# Minibinder variants against the Nocardia cytochrome bc1 Rieske iron-sulfur subunit

Target sequence: MSSHLPAPSRRVLLGTAGALAAGAATGCGSGQASDDRSAEPFTVNMADIPVGGGTVFPERATVVTQPQPGQFRAFSAICPHRGCAVTTVDDDAIICPCHGSRFRTSDGAVTNGPAEQPLEPRTITATATELRIS

Starting minibinder: SAILRYYRLYRIYMKPYMKHKRIMRKYGRKIQKLNTIMAKNPKKSKKRRRAARRTKKYQKKWKKVDRKKSKLVRIMQPIAQKLYYLIQHA

The 90-residue binder has two helices. They meet the target's N-terminal stretch, around S3 to L13, and a loop-rich surface that includes target A47, V51, Q68 and P69, with further contacts at D91 and T129. All structures and binding outcomes here are computed predictions, not measurements. Each round changes the parent sequence, meaning the best design so far, and is compared with it.

## Round 1: Q59W and K69N

Together, Q59W and K69N in helix 2 are predicted to impair binding severely. In the parent sequence, Q59 rests on target P69, and K69 hydrogen-bonds to the backbone of target S3. The variant has no reliable pose. Tryptophan's bulk or asparagine's shorter reach could be responsible, and neither change is kept.

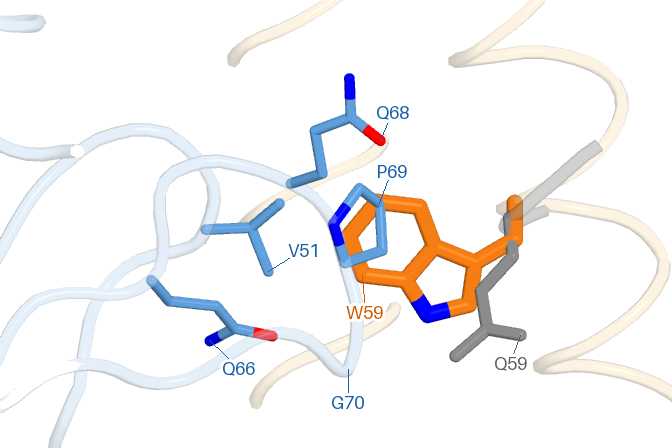
Q59W laid onto the parent's pose near target Q68 and P69, with the old side chain gray, the new one orange and target residues blue. Dashes in these pictures mark polar contacts in a single prediction; only those that persist from model to model count as bonds in the text.

## Round 2: D66S and S70Q

With D66S and S70Q, the design is a poorer predicted binder, so the parent sequence stays. Both helix 2 positions face target S3, which D66 hydrogen-bonds to and S70 only grazes. Serine may be too short to keep that bond, but the variant's placement is uncertain.

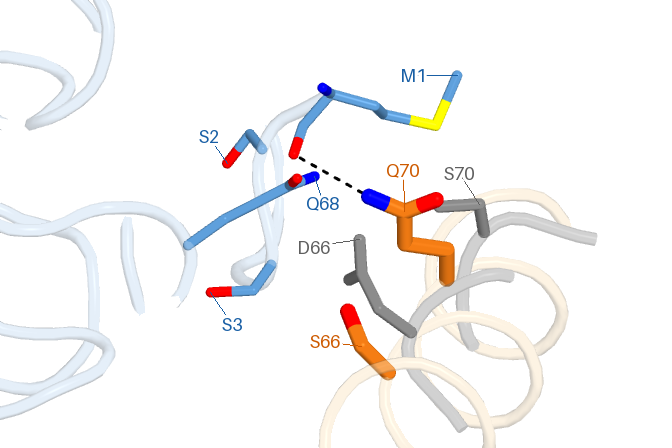
D66S and S70Q beside target M1, S2, S3 and Q68.

## Round 3: W62M

W62M is expected to give a much weaker binder and is dropped. From helix 2, W62 lies against target V51, Q68 and P69. No dependable pose emerges with methionine, suggesting that a slim, flexible chain cannot replace the broad ring.

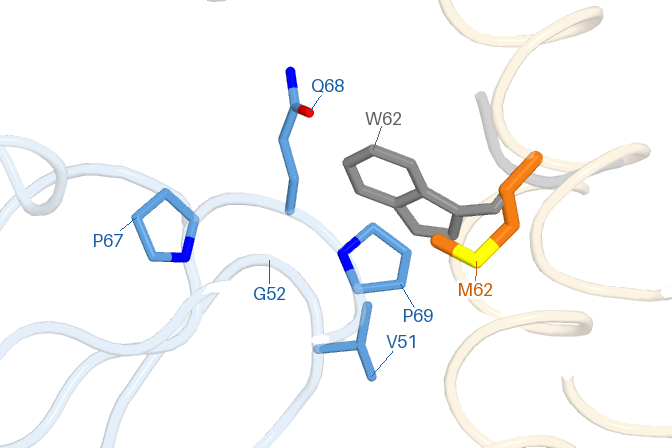
W62M overlaid on the parent's pose, with target V51, Q68 and P69.

## Round 4: Y10R and G28N

The helix 1 pair Y10R and G28N makes a far poorer predicted binder and is discarded. Y10 hydrogen-bonds to target S9 and leans on target L13, while G28 skims target V51. The variant cannot be placed with confidence, perhaps because of charge beside the leucine or crowding at the valine.

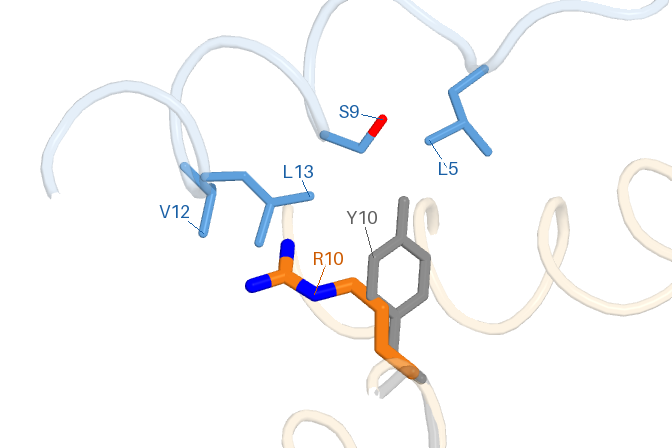
Y10R on the parent's pose, near target L5, S9, V12 and L13.

## Round 5: T36R

T36R is predicted to improve binding and enters the parent sequence. Threonine and arginine alike only brush target A47 from helix 1, although binder Q32 gains contact with target P50. The contacts at position 36 do not explain the gain.

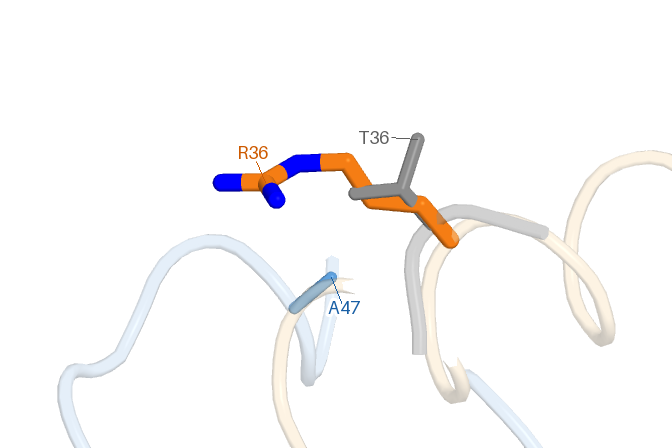
T36R next to target A47.

## Round 6: K21R and R36I

A much weaker binder is expected from K21R with R36I, and both helix 1 changes are rejected. R21 extends the lysine's salt bridge with target D91 to target D90 as well, and I36 settles against target A47. However, the pose shifts and binder N35 loses its contact with that alanine. Attractive local contacts can evidently accompany a poorer overall fit.

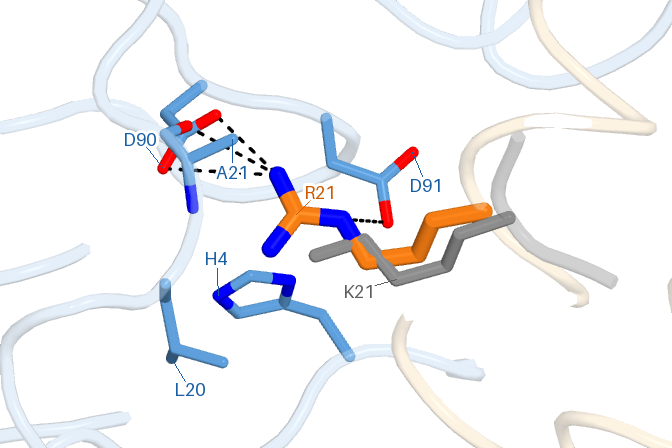
K21R with target H4, D90 and D91.

## Round 7: Y17M and K69L

Combining Y17M and K69L is predicted to impair binding greatly, so neither is retained. Y17 in helix 1 lies against target L5 and hydrogen-bonds to its backbone, whereas K69 now only grazes target S3 and H4. The binder moves, and neither replacement holds a lasting contact. Losing the tyrosine's ring and hydroxyl is a plausible cause, though it is not tested alone.

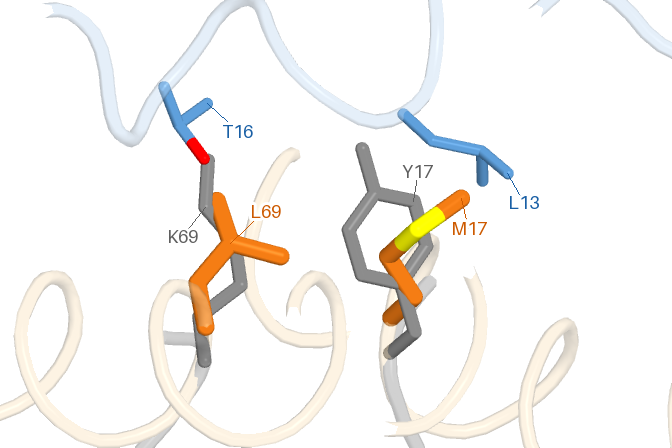
Y17M and K69L near target L13 and T16, with the old binder laid onto the new pose.

## Round 8: G28S and Q88L

G28S plus Q88L yields a poorer predicted binder, leaving the parent sequence as it is. Serine presses on target V51 and hydrogen-bonds to its backbone. Binder K63 and D66 gain contacts with target P69 and Q68 respectively, but binder I31 loses that proline. Position 88 in helix 2 has no stable contact either way, so the serine may be disturbing nearby packing.

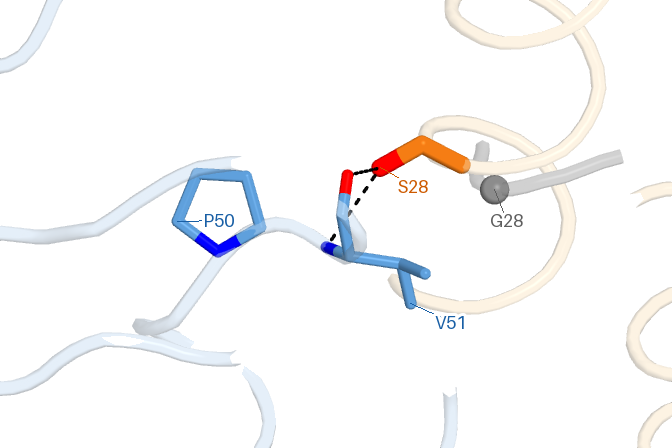
G28S beside target P50 and V51.

## Round 9: Y10R

On its own, Y10R is expected to make a far weaker binder and is set aside. In this parent, Y10 sits against target L5 and P8, and arginine leaves no trustworthy pose. These nonpolar partners probably favor a ring over a charge, so Y10R could account for round 4 as well.

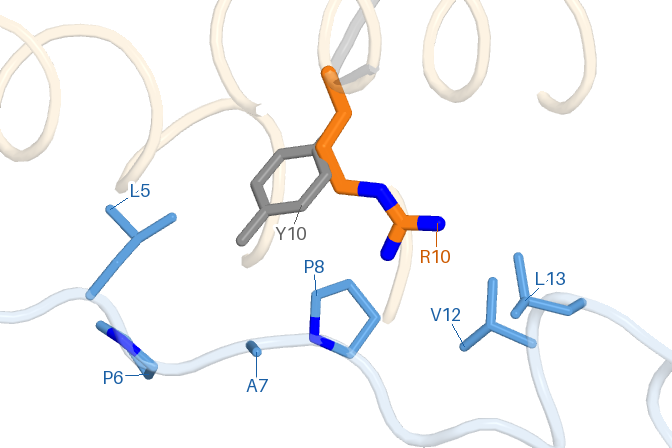
Y10R superimposed on the parent's pose, with target L5, P8 and L13.

## Round 10: W62N and Q88L

W62N and Q88L are predicted to impair binding sharply and are not carried forward. Q88 has no regular partner, while W62 covers target V51, Q68 and P69. The pose becomes uncertain, as with W62M, which points to the missing tryptophan surface.

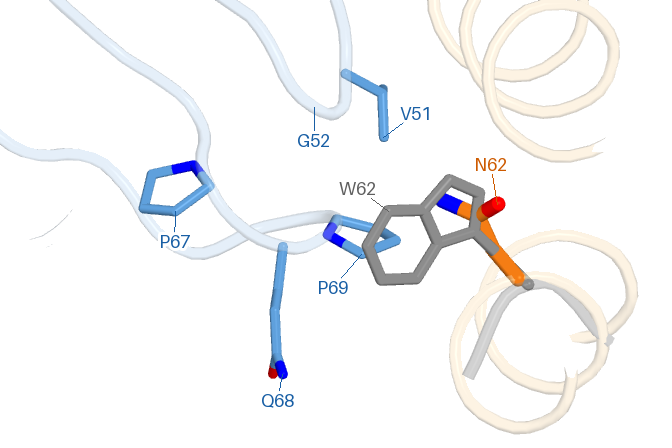
W62N placed on the parent's pose, by target V51, Q68 and P69.

## Round 11: L83A

L83A leaves predicted binding about the same and is not adopted. The helix 2 leucine has no persistent target contact, and alanine just reaches target L13 in a shifted pose. This side chain seems to matter little to the interface.

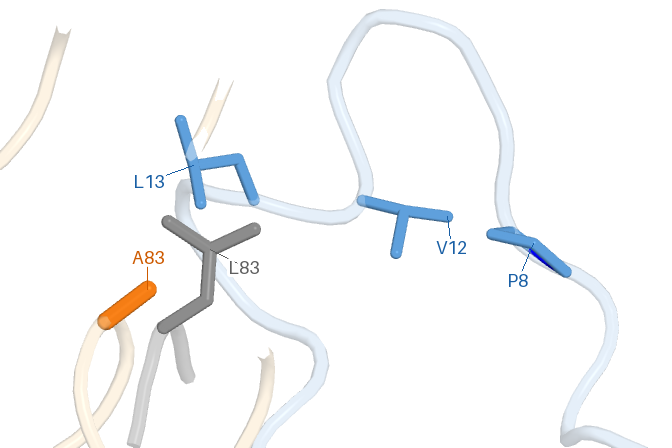
L83A near target P8, V12 and L13.

## Round 12: R48F and K63F

R48F and K63F in helix 2 produce a better predicted binder, which becomes the parent sequence. F63 lies against target Q68 and P69, which lysine only skimmed, while position 48 stays in marginal contact with target A128 and T129. Binder M14, K69 and Q77 also pick up contacts with the target's N-terminal stretch. Fuller packing at 63 is the likelier cause, but the changes are not separated.

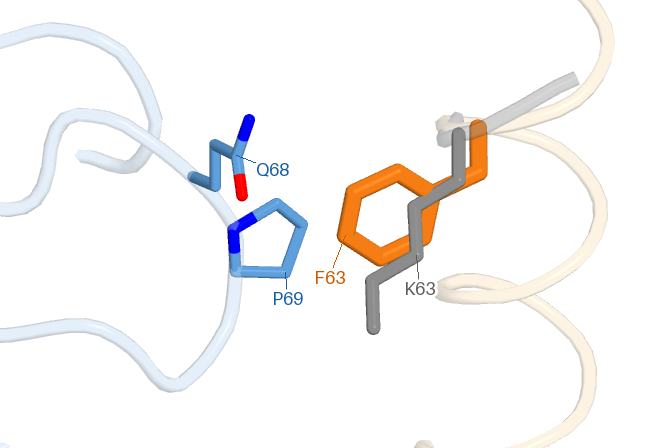
K63F with target Q68 and P69.

## Round 13: N35Y and F63M

The design with N35Y and F63M is expected to be a stronger binder, and both changes are kept. In helix 1, N35 touches only target A47. Tyrosine reaches target M46, A47 and F72, and hydrogen-bonds to target Q66 and the G70 backbone. M63 keeps target Q68 but gives up P69. A hydroxyl-tipped ring appears well suited to the mixed polar and nonpolar patch, although M63 may also contribute.

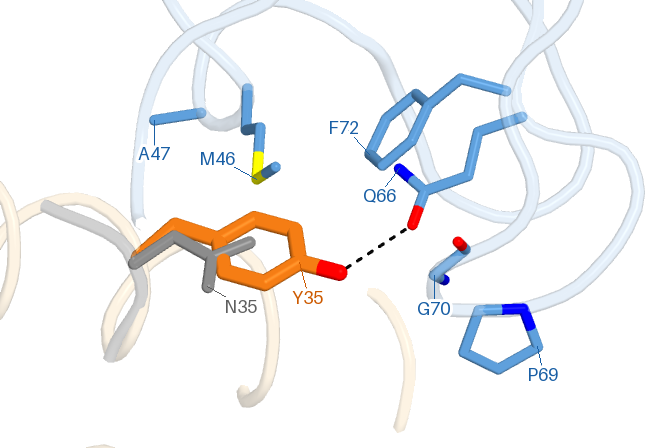
N35Y among target M46, A47, Q66, G70 and F72.

## Round 14: Y7W and Q88I

Predicted binding is essentially unchanged by Y7W and Q88I, so the parent sequence stands. In helix 1, W7 meets target S9 and L13, where tyrosine made no lasting contact, and position 88 stays unengaged. The extra packing brings no evident benefit.

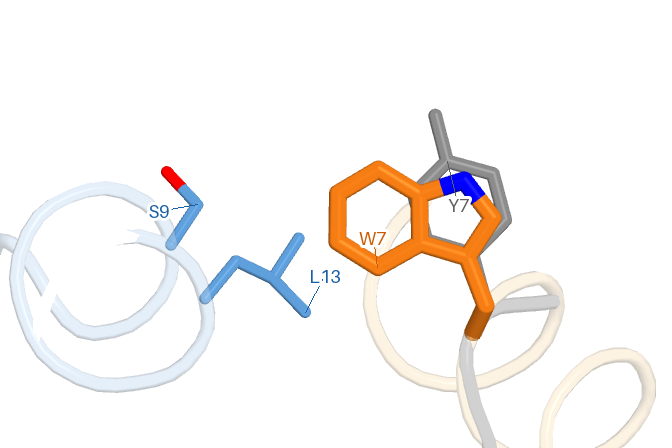
Y7W by target S9 and L13, with the old binder overlaid on the new pose.

## Round 15: G28E and I31L

G28E with I31L is a much poorer predicted binder and is dropped. In helix 1, E28 presses against target V51, and L31 retains isoleucine's contacts with target V51 and P69. The pose shifts: binder Q32 and Y35 gain contacts around the valine, while Y35, R36 and A39 lose target M46, A47 and T129 respectively. Glutamate may need room that glycine did not, though leucine's shape could also matter.

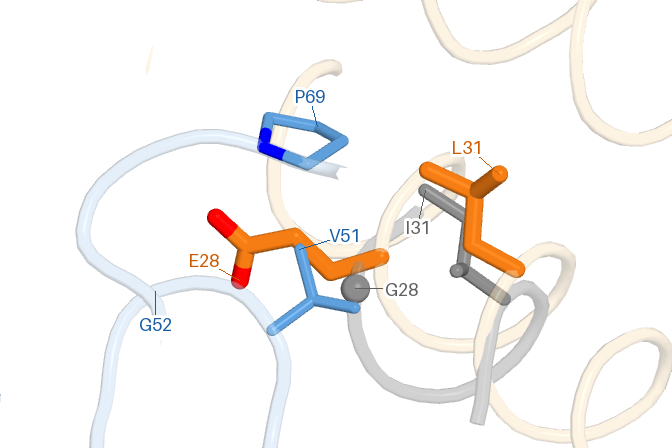
G28E and I31L beside target V51, G52 and P69.

## Round 16: D66H

D66H makes no clear difference to predicted binding and is left out. Aspartate only brushes target S3 and Q68 from helix 2. Histidine rests on that serine and hydrogen-bonds to it, and binder R74 reaches target M1, yet these additions bring no apparent advantage.

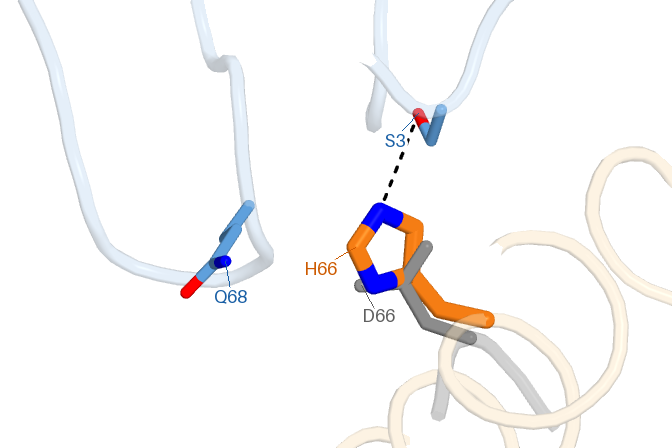
D66H with target S3 and Q68.

## The best design and what the target favors

The round 13 design is the best overall and a far better predicted binder than the start, from which it differs by N35Y, T36R, R48F and K63M.

Final sequence: SAILRYYRLYRIYMKPYMKHKRIMRKYGRKIQKLYRIMAKNPKKSKKFRRAARRTKKYQKKWMKVDRKKSKLVRIMQPIAQKLYYLIQHA

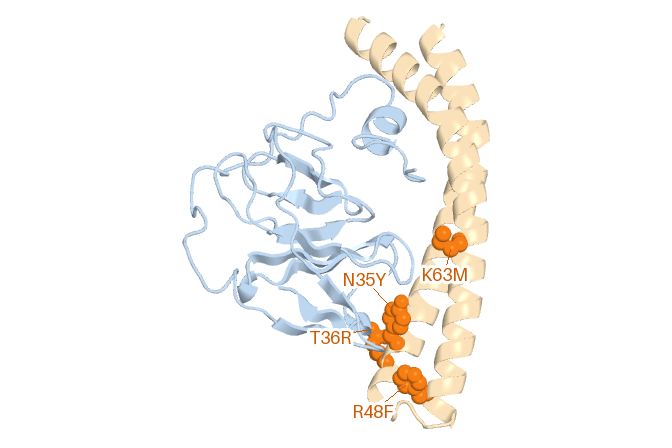
The final complex, with the target pale blue, the binder pale orange and side chains that differ from the start as orange spheres.

The predictions favor broad packing over target V51, Q68 and P69, supplied by binder W62 with I31, Q59 and a nonpolar residue at 63. They also favor tyrosine at binder position 35, where it can both pack against target M46 and F72 and form hydrogen bonds. Arginine is preferred to threonine at 36, for unclear reasons. Binder Y17, V73 and M76 give target L5 hydrophobic partners, and binder K21 offers a positive charge to target D91.

The predictions argue against shrinking binder W62 or putting arginine at 10. Variants that replace G28 or Y17 also fare worse, though always alongside a second change. Added contacts are no guarantee of better predicted binding, especially when they come at the cost of packing on target M46, A47 or P69.